# Nanobody design against the XerA core-binding domain

The target is the core-binding (CB) domain of the tyrosine recombinase XerA from Pyrococcus horikoshii.

Target sequence: IVNSDILEEFATYLELEGKSKNTIRMYTYYLSKFFEEGYSPTARDALKFLAKLRKSGYSIRSLNLVIQALKSYFKFEG

Starting nanobody (VHH), numbered sequentially along the chain: EVQLVESGGGVVQPGRSLRLSCAASGFTISEYVMHWVRQAPGKGLEWIGNIGLLGFLSYNPSLKSLVTISRDDSTNTLYLQMNSLRAEDTAIYYCARSDGYSYYSYNLKYLDSWGKGTLVTVSS

Predicted starting complex, target first:
């Protein structure tokens, strides 16, 4: 179940860090898909998500963007 | 100025296939979640599916076997392939863009830009 309150809080965090509107849209989208797939915000589940995307043929550039979003979220959660 | 222009509609016989196009201008299509929505005569809006920033596809489960969404980033164009069309697929087909935070991408409330639609009539 996607918790919209946490994603709104994450978006606010990104705004306060000075991220662009495009970056905030991208990061919140990737995190929403991560949570929709049923993953928990843990390093183990992050690796599972990334492995799934890698096996689906996503480019290294695309995976790096998802990695950046996940790292930012983990920093947000502290 | 954000514009979405659908094309490819028309009258087709049952059992035939049809590919709709949505040409986007004023923004880069790959930076947004893009949707197809339809409205049959006398009915409400029915979400067909979307394609997200990495090309993630989501479909209405009742339509999943009948449609394919794709996009061509080089021409900034969204496509809807429909197969084995039936009379009940008669509808105005719209493309639409999510604005803001895309995590509510299946909720039509968050679609901020819409095309004017293209009519598909499936008739023998």
């Amino acid at each position: 179940i996607v918790n919209s309150d946490i994603l709104e809080e994450f978006a606010t965090y990104l705004e306060l860090e000075g991220k662009s509107k495009n970056t905030i849209r991208m990061y919140t989208y990737y995190l929403s898909k991560f949570f929709e797939e049923g993953y928990s915000p843990t390093a183990r589940d992050a690796l599972k998500f990334l492995a799934k995307l890698r096996k689906s043929g996503y480019s290294i550039r695309s995976l790096n963007l998802v990695i950046q979003a996940l790292k930012s979220y983990f920093k947000f959660e502290g | 100025e954000v514009q979405l222009v659908e094309s490819g509609g028309g009258v087709v016989q049952p059992g035939r296939s049809l590919r709709l196009s949505c040409a986007a201008s004023g923004f880069t299509i790959s930076e947004y979640v893009m949707h197809w929505v339809r409205q049959a005569p006398g009915k409400g809006l029915e979400w067909i599916g979307n394609i997200g920033l990495l090309g993630f596809l989501s479909y209405n489960p009742s339509l999943k076997s009948l449609v394919t969404i794709s996009r061509d980033d080089s021409t900034n164009t969204l496509y809807l392939q429909m197969n084995s069309l039936r009379a009940e697929d008669t509808a105005i087909y719209y493309c639409a863009r999510s604005d803001g935070y895309s995590y509510y991408s299946y909720n039509l409330k968050y679609l901020d830009s819409w095309g004017k639609g293209t009519l598909v009539t499936v008739s023998s």

All structures and changes in binding described here are computational predictions, and none has been measured in the lab.

## The CDR2 and CDR3 loops

Step 1. Gly55Leu, in the binder's CDR2, is predicted to make no difference to binding. The starting design, which is the first template, has no reliable predicted placement on the target, and neither does the mutant. A flexible glycine gives way to a branched hydrophobic side chain, but there are no trustworthy contacts to compare. The mutation is dropped.

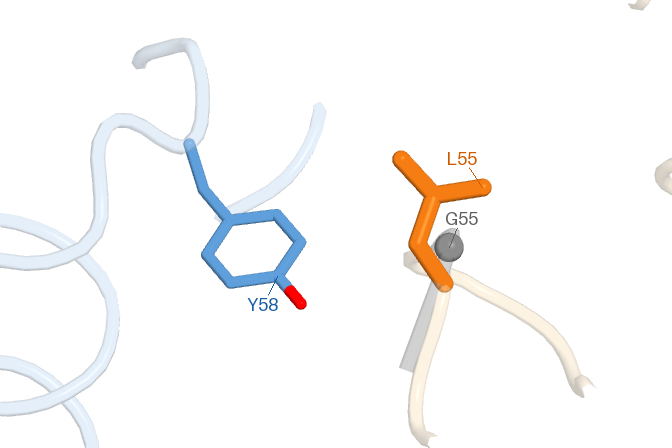
Gly55Leu is shown with target Tyr58, with the old side chain in gray, the new one in orange and target residues in blue. The close-ups each come from a single predicted structure, whose polar contacts are dashed; the description keeps to bonds found in a majority of the models.

Step 2. Following Leu54Phe + Tyr101Asp + Ser102Asp, predicted binding to the target is as poor as before. The set puts an aromatic ring in CDR2 and two negative charges in CDR3, yet the nanobody still finds no definite position on the target. The template stays as it is.

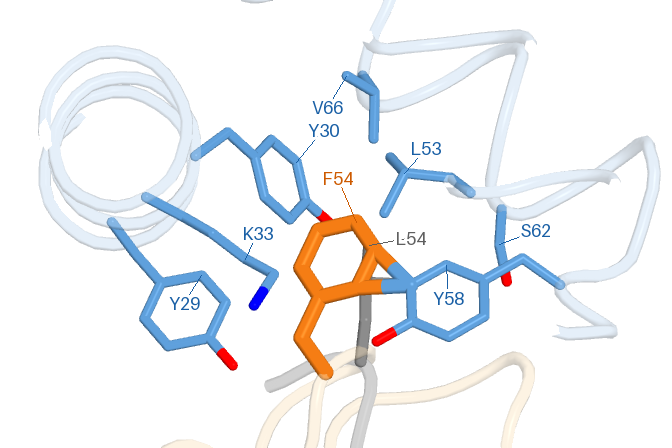
Leu54Phe is shown with target Tyr29, Tyr30, Lys33, Leu53, Tyr58, Ser62 and Val66.

Step 3. Ser102Gln, compared with the template, is predicted to leave affinity equally poor. Glutamine gives this CDR3 position a longer reach for hydrogen bonds, but no partner can be assigned to either side chain while the complex is so uncertain. Serine stays.

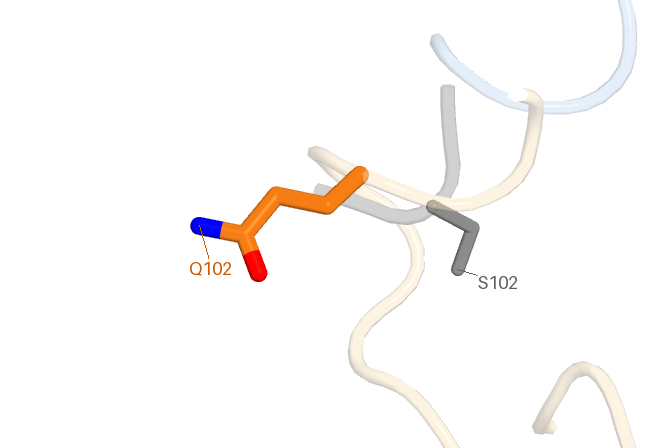
Ser102Gln is shown with the old binder laid onto the new pose and no target residue near enough to draw.

Step 4. Leu53Phe + Leu54Phe + Ser102Tyr is expected to leave binding unchanged. Two CDR2 leucines and a CDR3 serine all become aromatic. Such rings often supply much of an antibody's binding surface, but this combination yields no credible arrangement of the complex and is not kept.

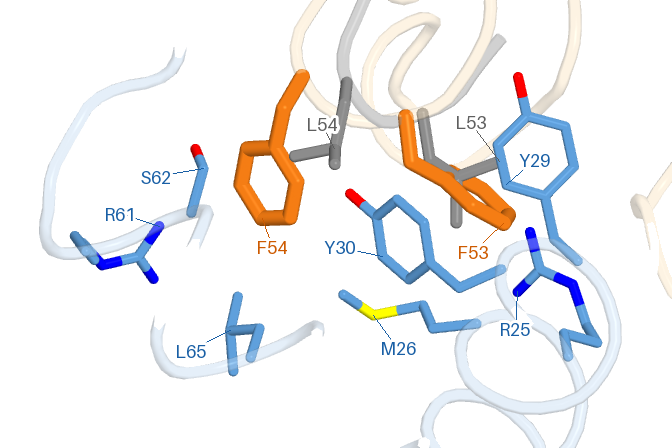
Binder Leu53Phe + Leu54Phe is shown with target Arg25, Met26, Tyr29, Tyr30, Arg61, Ser62 and Leu65.

Step 5. Following Tyr101Asp alone, modelled binding is unaltered. This separates out one of the CDR3 charges from step 2, and exchanging the ring for a carboxylate again leaves the placement unresolved. The starting design remains the template.

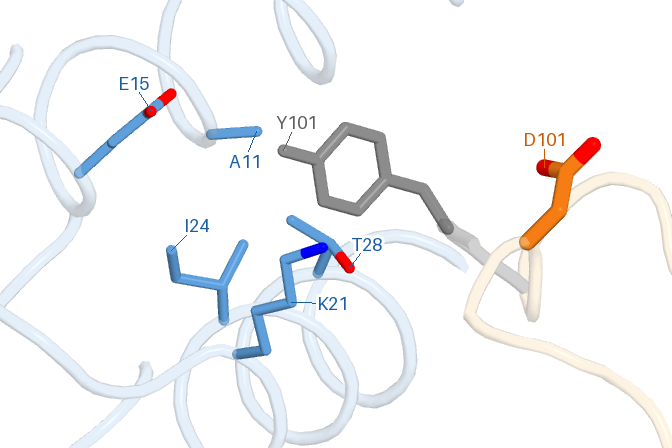
Tyr101Asp is shown with target Ala11, Glu15, Lys21, Ile24 and Thr28.

Step 6. Leu53Pro in the binder's CDR2, compared with the template, is predicted to enhance affinity for the target. The nanobody now takes up a defined position, with Pro53 resting against Tyr29 on a target helix. Proline restricts the backbone, and its ring sits well against aromatic side chains, so it may hold CDR2 in a shape that suits this surface. That is an inference, since the leucine has no reliable contacts for comparison. Pro53 is carried forward.

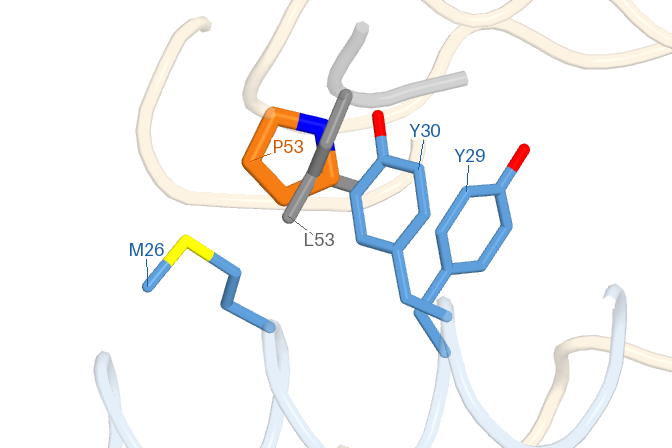
Binder Leu53Pro is shown with target Met26, Tyr29 and Tyr30.

## Binder position 56 and the neighboring loops

Step 7. Phe56Asp, in CDR2, is predicted to improve binding. Phe56 lies against target Tyr29, Tyr30, Lys33, Leu53 and Tyr58, with a backbone hydrogen bond to Tyr29. Asp56 covers less of this patch, packing on Tyr30 and Tyr58, but it hydrogen-bonds to Tyr29, Tyr30 and Tyr58. Tyrosine hydroxyls are good donors for a carboxylate, which suggests that this partly hydrophobic patch can also be engaged through its polar groups.

Other contacts shift as well. Binder Pro53 gains packing on target Tyr30, and binder Leu54 gains a backbone hydrogen bond to the same residue while leaving target Leu65. In CDR3, Tyr101 loses a hydrogen bond to target Glu15 and Tyr104 loses contact with target Val2. Asp56 enters the template.

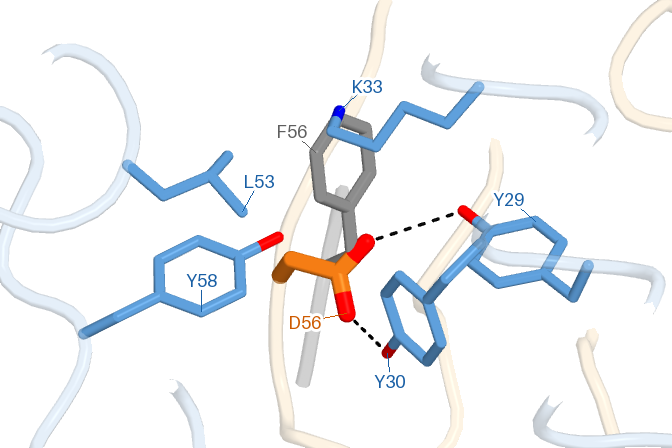
Phe56Asp is shown with target Tyr29, Tyr30, Lys33, Leu53 and Tyr58.

Step 8. Following Ser102Tyr in CDR3, predicted binding is essentially unaltered. The serine only grazes target Tyr29 and Ser32. The tyrosine reaches target Ser4, Leu7 and Glu8, hydrogen-bonding to Glu8 and to the backbone of Ser4. Backbone hydrogen bonds also appear from binder Gly100 and Tyr101 to target Thr28, and from binder Tyr103 to target Ser32. The contacts do not explain why this richer interface brings no predicted gain. The template keeps Ser102.

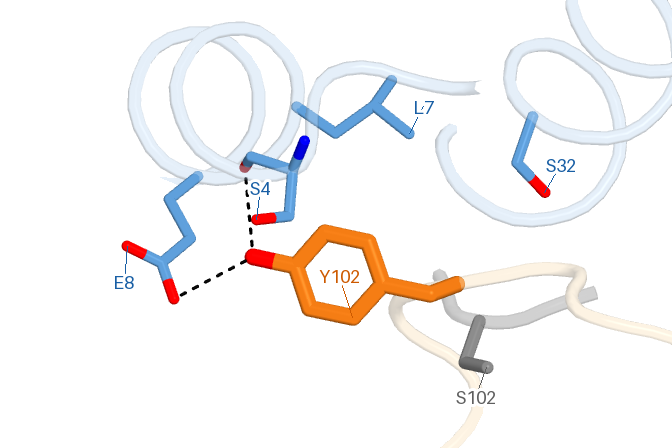
Ser102Tyr is shown with target Ser4, Leu7, Glu8 and Ser32.

Step 9. Asp56Ile + Tyr101His + Tyr103Trp, compared with the template, is predicted to reduce affinity sharply. In the template, Asp56 bonds to the target's tyrosine cluster and Tyr103 lies on target Ser32. Binder Tyr101 packs against target Ser4, Leu7, Glu8 and Thr28 and hydrogen-bonds to Glu8. The mutant can no longer be placed reliably.

Isoleucine offers neither aspartate's hydrogen bonds nor a broad aromatic face, which may be part of the cause. The two CDR3 rings change size and chemistry at the same time, however, so no single mutation can be blamed. All three are discarded.

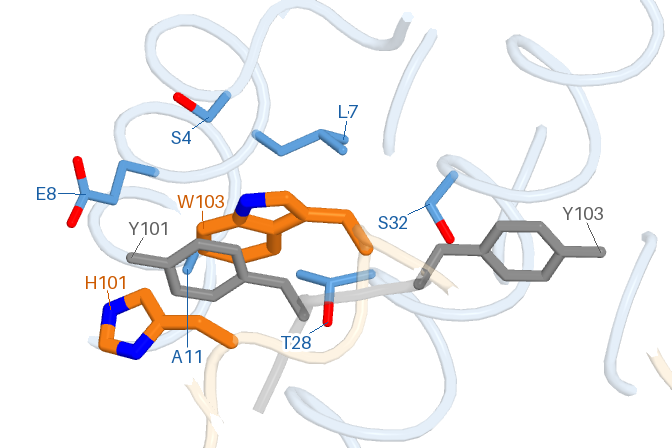
Tyr101His + Tyr103Trp is shown with target Ser4, Leu7, Glu8, Ala11, Thr28 and Ser32, with the old binder laid onto the new pose.

Step 10. Glu31Thr + Asp56Trp + Asn107Tyr is expected to improve binding. Trp56 gives up the aspartate's hydrogen bonds and spreads across target Tyr29, Tyr30, Lys33, Glu37, Phe49 and Leu53. A large indole suits these rings and aliphatic stretches, and burying them may more than repay the lost bonds. Nearby, binder Leu54 regains target Leu65 and loses its backbone hydrogen bond to target Tyr30, while binder Pro53 trades its packing on Tyr30 for such a bond.

In CDR1, Thr31 lacks the glutamate's hydrogen bond to target Asn22 but still packs there and keeps the backbone hydrogen bond to target Arg25. Position 107 in CDR3 makes no consistent contact as either asparagine or tyrosine. The largest change in contacts is at position 56, but the predicted gain belongs to the set, and all three mutations join the template.

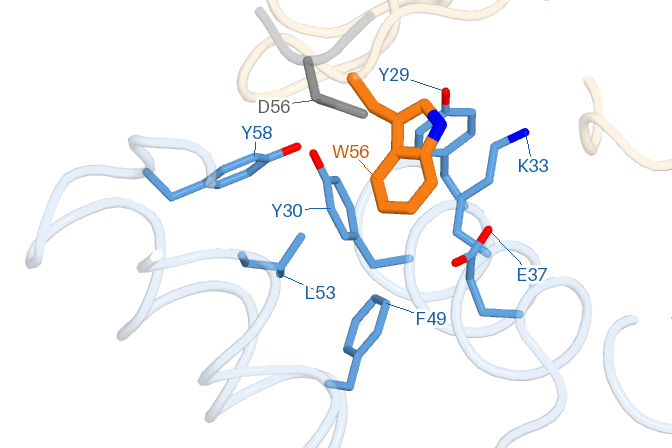
Asp56Trp is shown with target Tyr29, Tyr30, Lys33, Glu37, Phe49, Leu53 and Tyr58.

## Along the target helix from Asn22 to Tyr30

Step 11. Following Pro53Met + Leu54Tyr + Tyr101Val, predicted binding is greatly reduced. In the template, Pro53 rests against target Met26 and Tyr29 and makes its backbone hydrogen bond to Tyr30. Binder Leu54 sits among target Met26, Tyr30, Ser62 and Leu65, and binder Tyr101 touches target Ala11 and Thr28. After the mutations, no dependable arrangement of the complex remains.

Removing the proline may loosen CDR2, which would agree with step 6, and tyrosine may be too bulky for the leucine's site. Neither effect is isolated, and the template is unchanged.

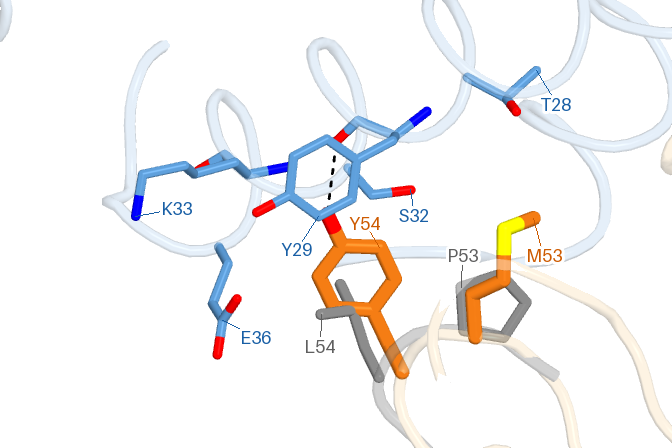
Pro53Met + Leu54Tyr is shown with target Thr28, Tyr29, Ser32, Lys33 and Glu36, with the old binder laid onto the new pose.

Step 12. Thr31Tyr in CDR1, compared with the template, is predicted to roughly preserve affinity. Both residues lie against target Asn22 and make a backbone hydrogen bond to target Arg25. Glutamate does so too, which suggests that these contacts depend little on the side chain. Elsewhere, binder Trp56 gains a backbone hydrogen bond to target Tyr58, and binder Tyr32 loses its hydrogen bond to target Arg25. Thr31 stays.

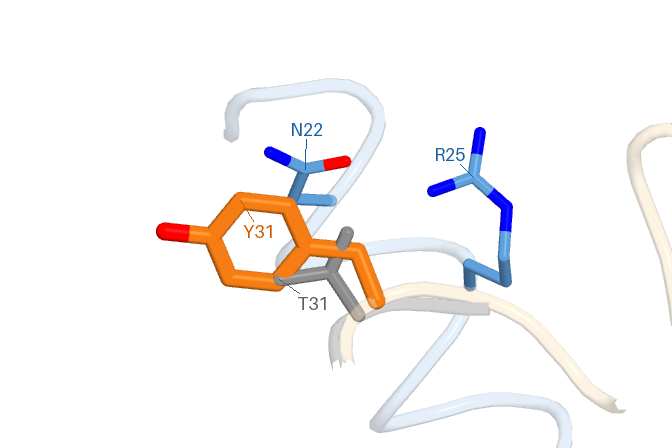
Thr31Tyr is shown with target Asn22 and Arg25.

Step 13. Tyr32Trp + Asn50Trp + Asp99Trp is predicted to impair binding severely. Two of the replaced residues hold target Arg25: Tyr32 in CDR1 packs against it and hydrogen-bonds to it, and Asp99 in CDR3 forms a salt bridge with it. Asn50 in CDR2 only brushes target Tyr29. With the three tryptophans, the nanobody has no settled position on the target. Loss of the charge pair and crowding by the large rings are both plausible causes, and this step cannot separate them. The set is dropped.

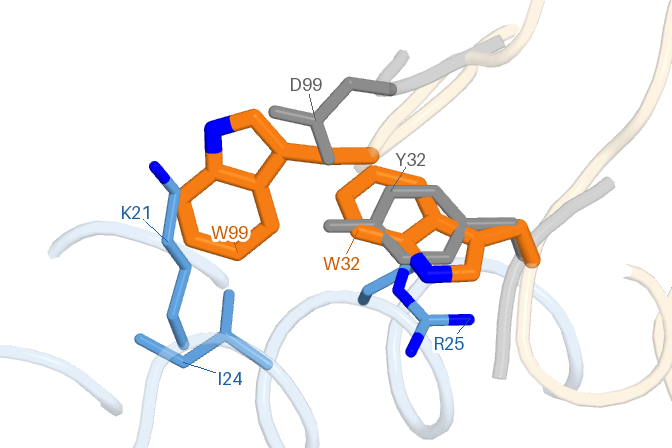
Tyr32Trp + Asp99Trp is shown with target Lys21, Ile24 and Arg25.

Step 14. Following Tyr101Gly in CDR3, modelled binding is about the same. The ring's packing on target Ala11 and Thr28 shrinks to a faint contact with Thr28, and binder Tyr32 loses its hydrogen bond to target Arg25. New hydrogen bonds may compensate: binder Ser102 reaches the backbone of target Leu7 and Glu8, and the backbone of binder Trp56 reaches target Tyr58.

The ring at position 101 thus appears dispensable in this template. That points toward the CDR2 mutations as the cause in step 11, although valine need not behave like glycine. Tyr101 is retained.

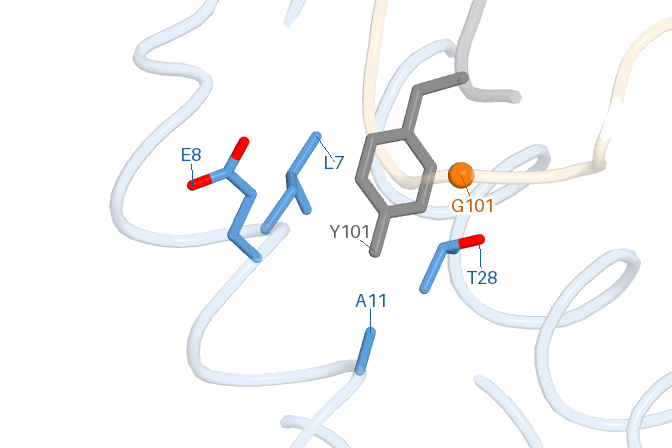
Tyr101Gly is shown with target Leu7, Glu8, Ala11 and Thr28.

## The whole interface

The best design is the template from step 10, which differs from the start by Glu31Thr + Leu53Pro + Phe56Trp + Asn107Tyr. It is predicted to bind far better than the starting design, and its interface is modelled with moderate confidence.

Final sequence: EVQLVESGGGVVQPGRSLRLSCAASGFTISTYVMHWVRQAPGKGLEWIGNIGPLGWLSYNPSLKSLVTISRDDSTNTLYLQMNSLRAEDTAIYYCARSDGYSYYSYYLKYLDSWGKGTLVTVSS

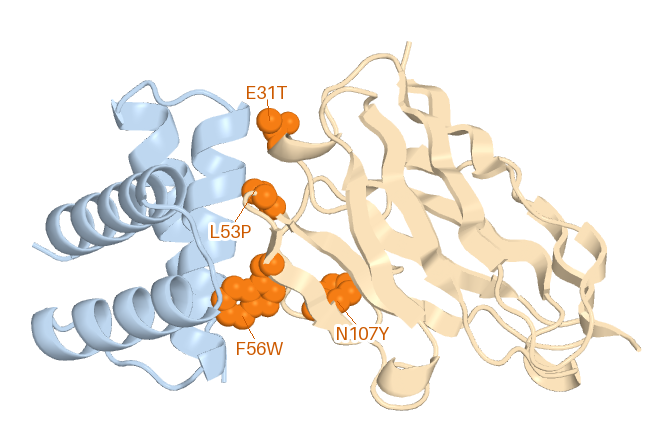
The whole final complex is shown with the target in pale blue, the binder in pale orange and the side chains that differ from the start as orange spheres.

The predictions favor a binder that sets CDR2 against the helical surface around target Met26, Tyr29 and Tyr30. Proline at binder position 53 has the clearest support, since that mutation alone produces a defined complex. Leucine at 54 provides hydrophobic packing that extends to target Leu65. At 56, the predictions prefer a hydrogen-bonding aspartate to phenylalanine, while the best design uses a broadly packing tryptophan, introduced alongside two other mutations.

Target Arg25 is met by the negative charge of binder Asp99 and the ring of binder Tyr32. Neither is tested alone, and the Tyr32 hydrogen bond can be lost with little net predicted change. Binder Val33 and Ser102 add packing on target Tyr29, and binder Tyr103 covers target Ser4 and Leu7. Binder positions 31, 101 and 102 each tolerate a very different side chain, and extra contacts from a tyrosine at 102 bring no predicted benefit.

The predictions disfavor combinations that replace Pro53 and Leu54 with larger residues, put isoleucine at 56 while changing the CDR3 rings, or fill positions 32, 50 and 99 with tryptophan. Each is a warning about a whole set of mutations, and each disturbs the binder's contacts with either the target's tyrosine cluster or its Arg25.